Substitutions in a nanobody against a CENP-V/GFA domain-containing protein

Our target is a CENP-V/GFA domain-containing protein: MESLPEAHPQEDIYEGGCACGALRFRAQGVPKRVGLCHCMTCRRIHGSAFGSYAIYEHDDVEWSGATQAWLSSELGRRHFCPVCGSVAYMEYGDRSEIDMPLGAFDQTGIFEPTYELYCCRKEPWLPRGVRTEFDMDRD

Our starting nanobody, numbered sequentially along its chain, is: QVQLVESGGGLVQAEGSLRLSCLVSGDTSGYRSIGWYRQAPGKQREFVARINSEGIINYADSVRGRFTISKDNSKKTLYLQMGSLQPEDTAVYYCRLSKNGSYWGQGTQVTVSS

The predicted pose of the binder on its target:
């Protein structure tokens, strides 16, 4: 009696965490989208010319370990490892999505960004015309 | 495996109400959450509301105060009571169960006329 549908293939699991291992995560499936952000907040929290993110449905990512959080805006909360300072994730107040830094994934070369945000702040030495570029947030 | 079947969609005038149902069958042991998503033409599927396995409810900001998610475990049914509907709520509404992977229903169309 096998009347139940096999509607969904099992999804790959991607793992990662902070630099010291105190925070770990499991992400189910591929992200909704992968992008770069050139806004000043992303530059500063990553100590970099830009941030890079895989965006997931919030309930498709499970983090373990205790984070330290910063309310960076009315809409968003950013989480850090309290031991090593790694940026862990950003979540929205309605918990619709979770933004996962690409650098937190154990595997490299598995996700390719397709868009860039806040290109009005993009460093002039970075290549242009490679991805869809937005001057500010996504339209 | 898990099967989800939505019903209750239709055409409604602005400021109207609809109640969506999602009948759940199969082995749901170990699920993380169950909820509603919607997709308007030309847009990405977006989160609407969910209940996690511990009973915690979250709503998208765009629907908070207007929509109510609930479930009846005895009937294995998830509900979405939609009130104060606006044309921007027009979409196909999907039921989703998150477990080891995602299970989706086929969707039910909601059309809100101005």
């Amino acid at each position: 009696m096998e009347s139940l549908p096999e509607a969904h293939p099992q999804e790959d699991i991607y793992e990662g965490g902070c630099a010291c291992g105190a925070l770990r995560f499991r992400a189910q499936g591929v992200p909704k989208r992968v992008g770069l952000c050139h806004c000043m907040t992303c530059r500063r929290i990553h100590g970099s010319a830009f941030g890079s993110y895989a965006i997931y449905e919030h309930d498709d990512v499970e983090w373990s370990g205790a984070t330290q959080a910063w309310l960076s805006s009315e809409l968003g909360r950013r989480h850090f490892c309290p031991v090593c300072g790694s940026v862990a994730y950003m979540e929205y107040g309605d918990r619709s999505e979770i933004d996962m830094p690409l650098g937190a994934f154990d595997q490299t070369g598995i996700f390719e960004p397709t868009y860039e945000l806040y290109c009005c702040r993009k460093e002039p030495w970075l290549p242009r015309g490679v991805r869809t570029e937005f001057d500010m947030d996504r339209d | 495996q898990v099967q989800l079947v939505e019903s209750g969609g239709g055409l409604v005038q602005a400021e109207g109400s609809l109640r969506l149902s999602c009948l759940v069958s199969g082995d749901t042991s170990g699920y993380r959450s169950i909820g509603w998503y919607r997709q308007a033409p030309g847009k990405q599927r977006e989160f609407v509301a969910r209940i996690n396995s511990e009973g915690i409810i979250n709503y998208a900001d765009s629907v908070r105060g207007r929509f109510t998610i609930s479930k009846d475990n005895s009937k294995k049914t998830l509900y979405l009571q939609m009130g104060s509907l606006q044309p921007e709520d027009t979409a196909v509404y999907y039921c989703r169960l998150s477990k080891n992977g995602s299970y989706w229903g086929q969707g039910t169309q909601v059309t809100v006329s101005s």

All structures here are computer models, and every effect on binding is predicted from them rather than measured.

We begin with Gly101Asp and Ser102Ala in the binder's CDR3, and this mutant underperforms the starting design in predicted binding. The original residues make backbone hydrogen bonds to target Gln28 and His8, respectively, while the mutant cannot be placed reliably. The new carboxylate may be unwelcome near target Glu11 and Asp60, though we cannot separate the substitutions. We keep the starting design.

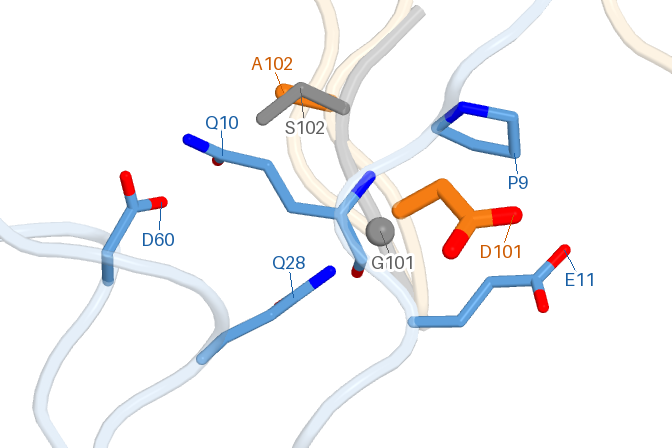
Gly101Asp and Ser102Ala near target Glu11, Gln28 and Asp60, with old side chains gray, new ones orange and target residues blue. Only one of the repeated predictions is pictured each time, with dashes for its possible hydrogen bonds; the text goes by what most predictions agree on, which may be fewer bonds.

Modelling Asn100Pro with Ser102Lys, also in CDR3, suggests far better binding. Asn100 only grazes the target, and proline makes no lasting contact. Lys102 trades serine's backbone bond for salt bridges to target Glu11 and Asp60. The binder shifts, its Gln44 gaining a hydrogen bond to the backbone of target Lys32 while its Tyr37 and Lys99 lose theirs. Charge pairing is a likely explanation, though proline may also stiffen the loop. Both substitutions enter the running best.

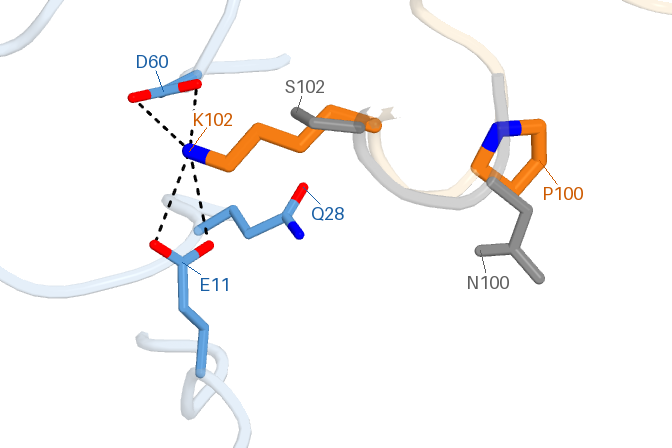
Ser102Lys and Asn100Pro with target Glu11, Gln28 and Asp60, the old binder laid onto the new pose.

With Tyr59Val in CDR2, the binder's predicted affinity rises. Both tyrosine and valine merely brush target Asp94, so the contacts do not explain the gain. We carry Val59 forward.

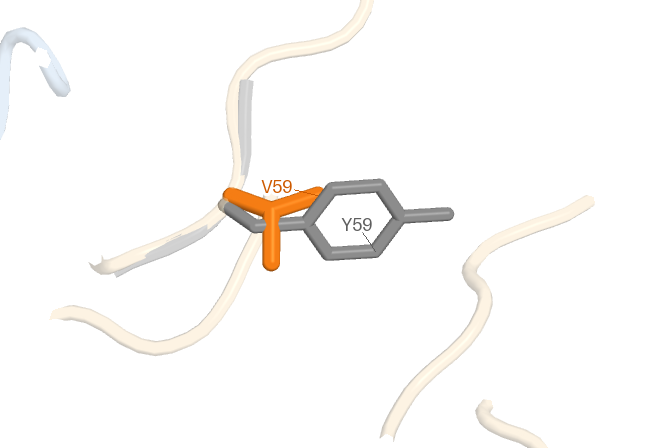
Tyr59Val, with no target residue close enough to draw.

The mutant combining Val59Tyr and Lys102Tyr falls far below the running best in predicted binding. It undoes the previous gain and removes the charge that pairs with target Glu11 and Asp60, and no convincing complex forms. Both changes probably contribute, and we keep neither.

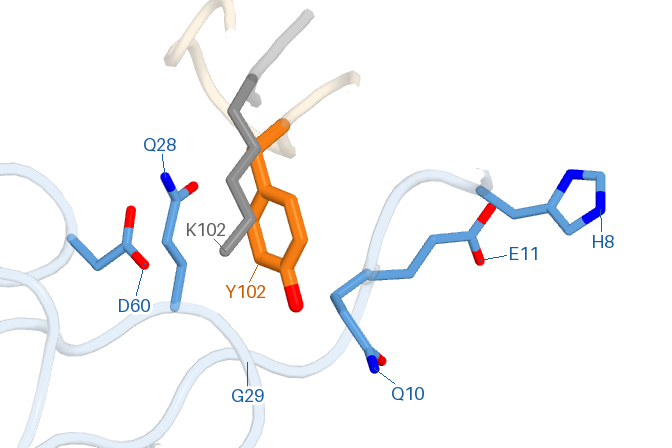
Lys102Tyr among target Glu11, Gln28 and Asp60.

Modelling Ser33Phe in CDR1 suggests much poorer binding. Serine's small hydroxyl hydrogen-bonds to target Asp59. A phenyl ring cannot make that bond and needs much more room, which may be why the binder finds no settled position. Ser33 stays.

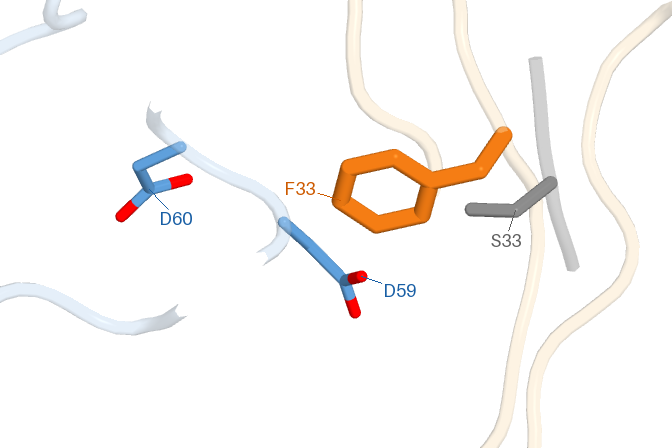
Ser33Phe beside target Asp59 and Asp60.

With Arg50Ile and Val59Ser in CDR2, expected affinity falls sharply. Binder Arg50 forms a salt bridge with target Asp59 and a hydrogen bond to the backbone of target Arg95, despite the two arginines' like charges. Isoleucine can make neither, and the mutant's placement is uncertain. Val59 hardly reaches the target, so I suspect the lost arginine, but we retain both.

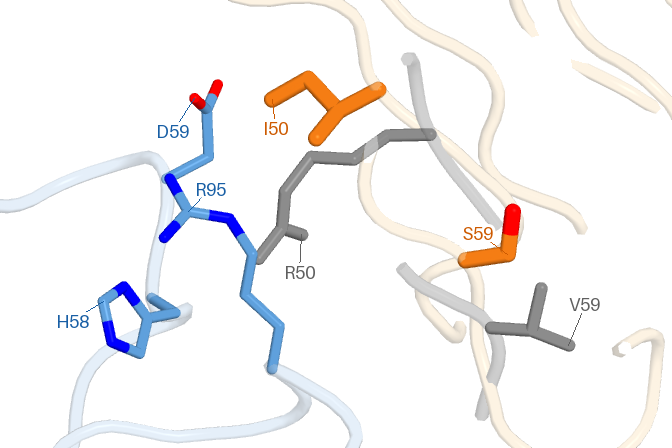
Arg50Ile and Val59Ser with target His58, Asp59 and Arg95.

Arg50Gln with Gly101Ser gives a mutant predicted to underperform the running best by a wide margin. Binder Gly101 now only skims target Gln28. Glutamine at 50 can donate hydrogen bonds but offers target Asp59 no positive charge, and no dependable arrangement emerges. Polarity alone seems insufficient, although replacing glycine could also disturb CDR3.

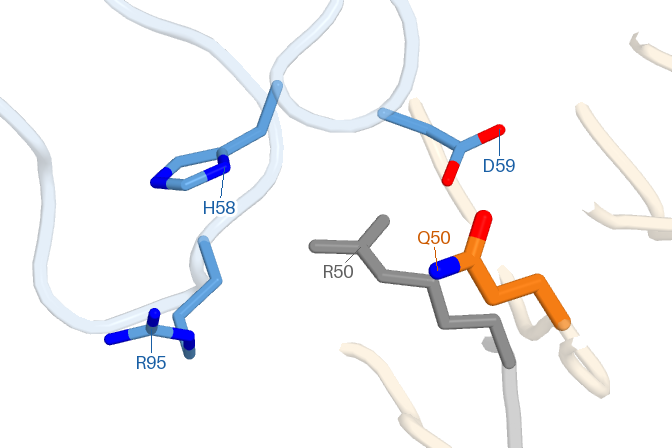
Arg50Gln with target His58, Asp59 and Arg95.

The calculation for Arg32Thr and Ser33Gln in CDR1 suggests far poorer binding. Binder Arg32 bonds to the backbone of target Asp59 and forms a salt bridge with target Glu62, while binder Ser33 also bonds to Asp59. The mutant has no clear way to dock. Threonine may lack the reach and charge, and glutamine may be too long for serine's place.

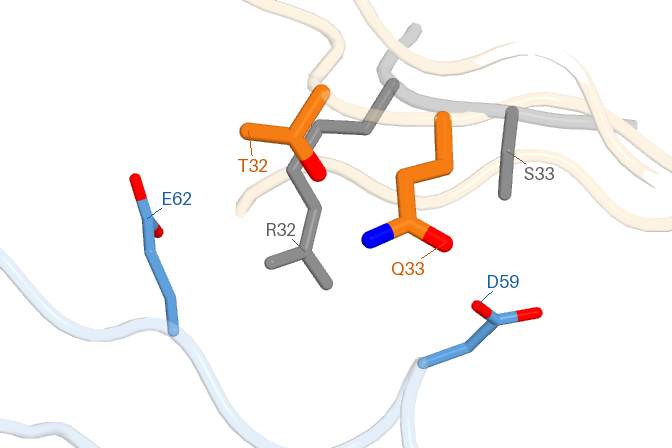
Arg32Thr and Ser33Gln near target Asp59 and Glu62.

With Val59Tyr and Lys102Arg, predicted affinity falls. Yet arginine preserves the salt bridges to target Glu11 and Asp60 and the packing against Gln28, and binder Gln44 gains a hydrogen bond to target Arg33. We have already seen tyrosine trail valine at binder position 59, so that reversal could account for the loss. The running best is unchanged.

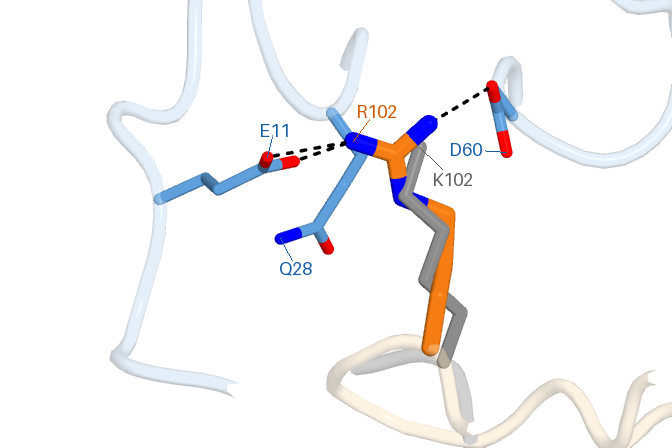
Lys102Arg with target Glu11, Gln28 and Asp60.

The mutant carrying Arg32Tyr in CDR1 and Arg96Glu in CDR3 greatly underperforms the running best in computed binding. These arginines pair with target Glu62 and Asp60, respectively, and the mutant yields no trustworthy complex. Losing both positive charges while placing a negative one near Asp60 plausibly turns attraction into repulsion.

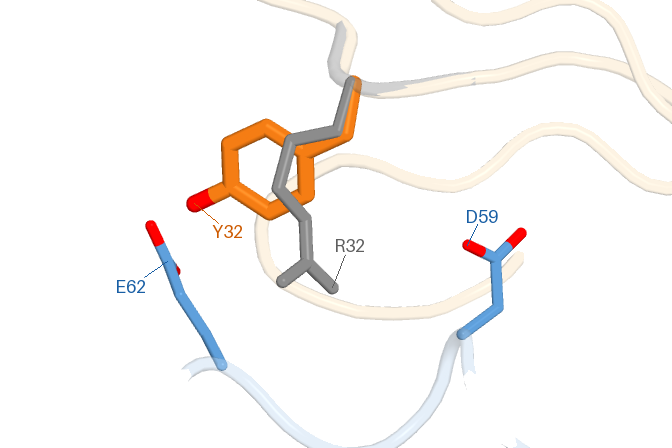
Arg32Tyr near target Asp59 and Glu62, the mutant laid onto the earlier design's pose.

Modelling Val59Tyr with Lys102Asp suggests much poorer binding. Where lysine bridges target Glu11 and Asp60, aspartate would set acid against acid, and the binder's orientation becomes unresolved. Tyr59 also accompanies the earlier tyrosine and arginine substitutions at 102, so the comparison is informative: only the positively charged replacement preserves a defined complex.

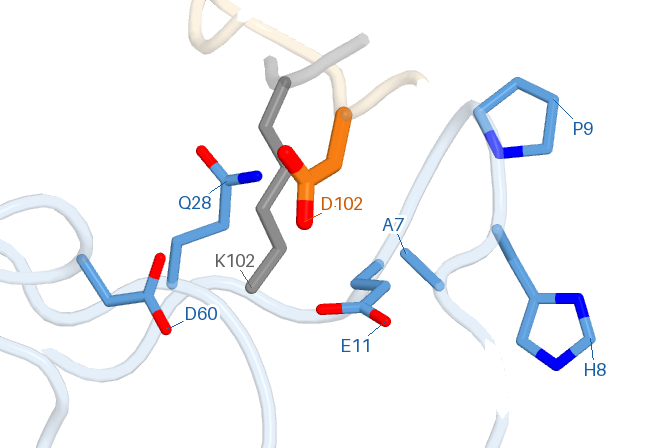
Lys102Asp among target His8, Glu11, Gln28 and Asp60.

With Asn58Phe in CDR2 and Ser98Thr in CDR3, predicted affinity rises. Phenylalanine lies against target Arg95, as asparagine does, but offers a broader face of the kind that suits arginine. Threonine keeps serine's hydrogen bond to target Asp59 and adds packing there. Meanwhile binder Arg96 gains a salt bridge to Asp59, and binder Arg32 loses its bridge to Glu62. Either substitution could be responsible, and both join the running best.

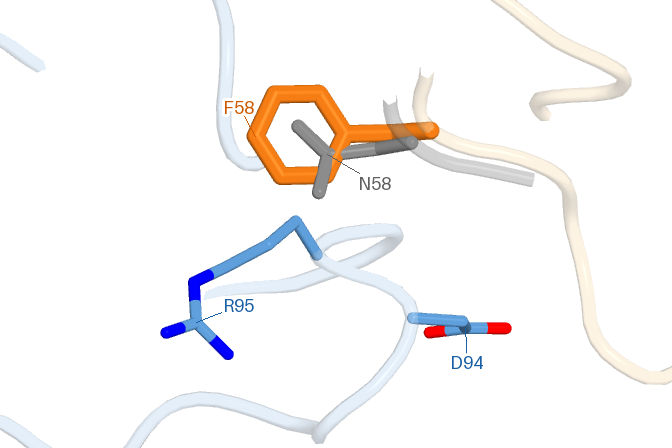
Asn58Phe beside target Asp94 and Arg95.

The Ser33Tyr mutant's predicted binding lags far behind the running best. Serine's hydrogen bond to target Asp59 gives way to a complex that cannot be modelled with confidence. Tyrosine has a hydroxyl too, but at the far end of a ring. Taken with phenylalanine, it suggests that this site has little room.

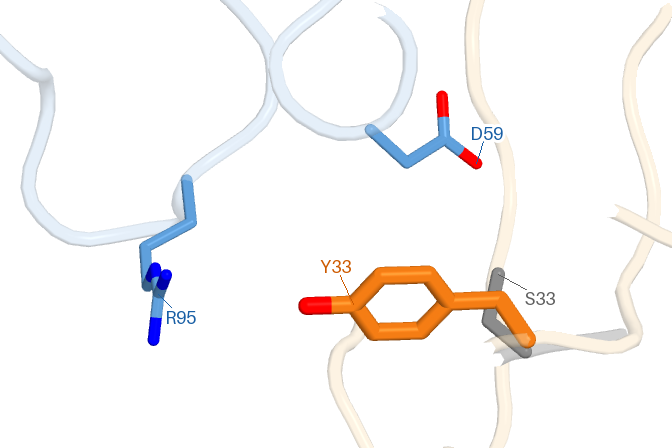
Ser33Tyr near target Asp59 and Arg95.

The calculation for Phe58Ser with Gly101Leu points to poorer binding. Serine scarcely reaches target Arg95, and leucine, like glycine, only grazes target Gln28. Binder Pro100 gains a backbone hydrogen bond to Gln28, but target Asp59 loses its salt bridge with binder Arg50 and its packing with Thr98. Those losses and the missing ring probably outweigh the new bond.

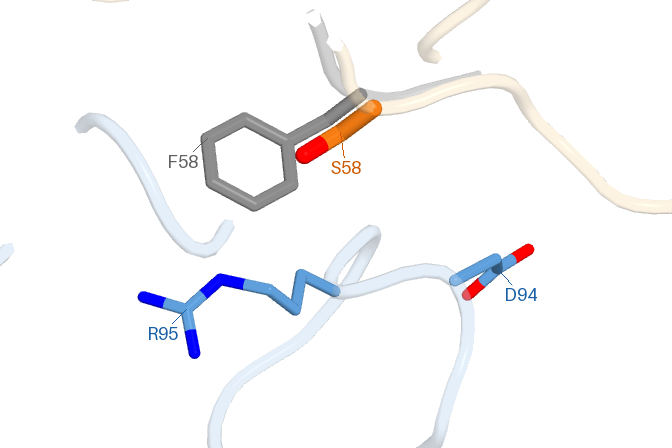
Phe58Ser beside target Asp94 and Arg95.

With Arg50Trp, expected affinity drops steeply. The bulky, neutral ring cannot reproduce arginine's salt bridge to target Asp59 and may not reach the backbone of Arg95, and no credible binding geometry appears. Because this substitution comes alone, it is our clearest evidence for keeping Arg50.

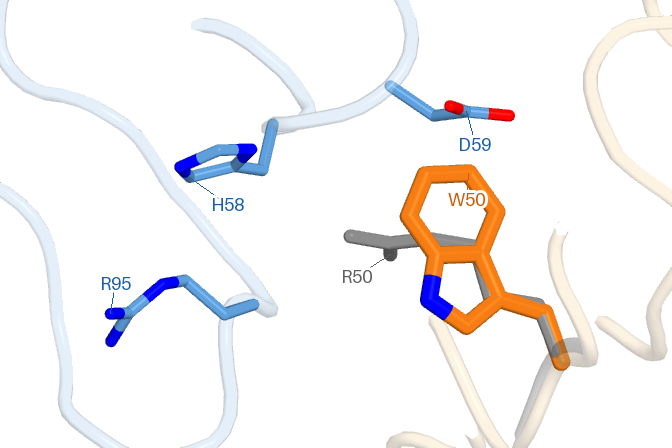
Arg50Trp with target His58, Asp59 and Arg95, the mutant laid onto the earlier design's pose.

The Phe58Trp mutant's predicted binding parallels that of the running best. Tryptophan also rests against target Arg95, and binder Gly101 gains a backbone hydrogen bond to target Gln28. Either aromatic side chain seems to serve, and we stay with phenylalanine.

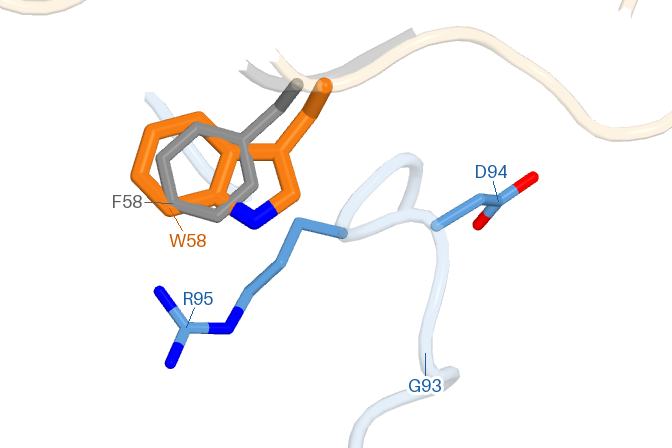
Phe58Trp beside target Gly93, Asp94 and Arg95.

Modelling Phe58Ile together with Tyr103Leu in CDR3 suggests far poorer binding. Isoleucine still contacts target Arg95, leucine loses only tyrosine's faint touch on target Ala7, and binder Arg32 regains its salt bridge to Glu62. These contacts do not explain so large a drop. Perhaps position 58 needs a flat ring, or Tyr103 supports the loop.

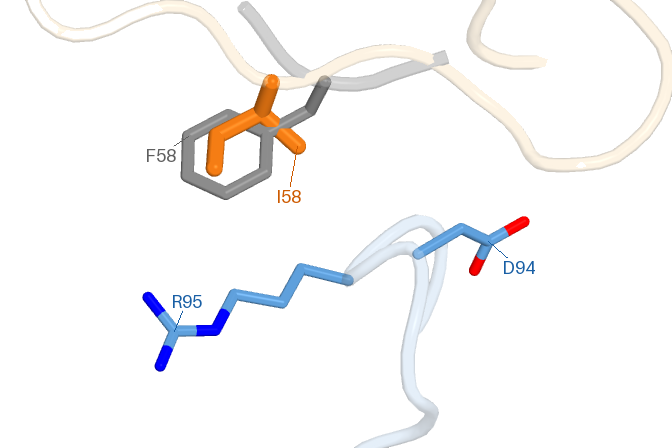
Phe58Ile beside target Asp94 and Arg95.

With Thr98Ser and Lys102Tyr, predicted affinity falls a long way. The substitutions remove threonine's methyl group beside target Asp59 and lysine's charge beside Glu11 and Asp60, leaving no well-defined complex. Earlier designs dock with Ser98, so the missing lysine is the likelier cause. We adopt neither.

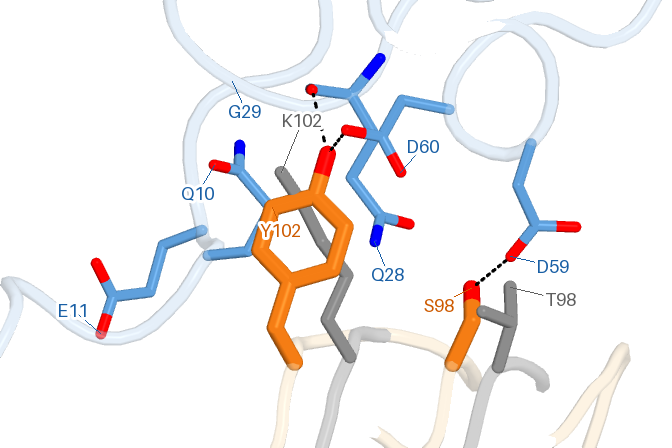
Lys102Tyr and Thr98Ser among target Glu11, Gln28, Asp59 and Asp60.

The best design overall therefore carries Asn58Phe, Tyr59Val, Ser98Thr, Asn100Pro and Ser102Lys. It is predicted to bind far better than the starting nanobody, with moderate confidence in the modelled interface.

Here is its sequence: QVQLVESGGGLVQAEGSLRLSCLVSGDTSGYRSIGWYRQAPGKQREFVARINSEGIIFVADSVRGRFTISKDNSKKTLYLQMGSLQPEDTAVYYCRLTKPGKYWGQGTQVTVSS

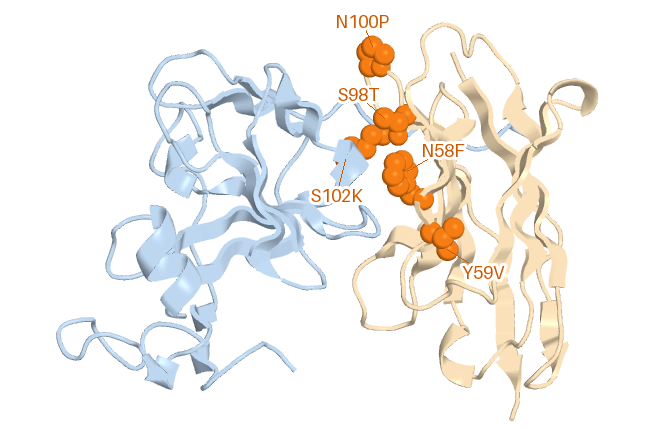
The final complex, with the target pale blue, the binder pale orange and side chains that differ from the start as orange spheres.

So what does this target want? The predictions favor positive charge facing its acidic residues: binder Arg32, Arg50 and Arg96 around target Asp59, with Arg96 also reaching Asp60, and binder Lys102 bridging target Glu11 and Asp60. Arginine at 102 makes the same contacts. Close to target Asp59, they favor small hydroxyl-bearing side chains, the binder's Ser33 and Thr98. Against target Arg95, they favor phenylalanine or tryptophan at binder position 58. Valine is preferred to tyrosine at binder position 59, for reasons the contacts leave open, and the separate contribution of Pro100 is unknown. The things to avoid in the binder, on these predictions, are bulk at 33, a neutral replacement for Arg50, and probably a non-aromatic residue at 58 or any loss or reversal of positive charge at 32, 96 and 102.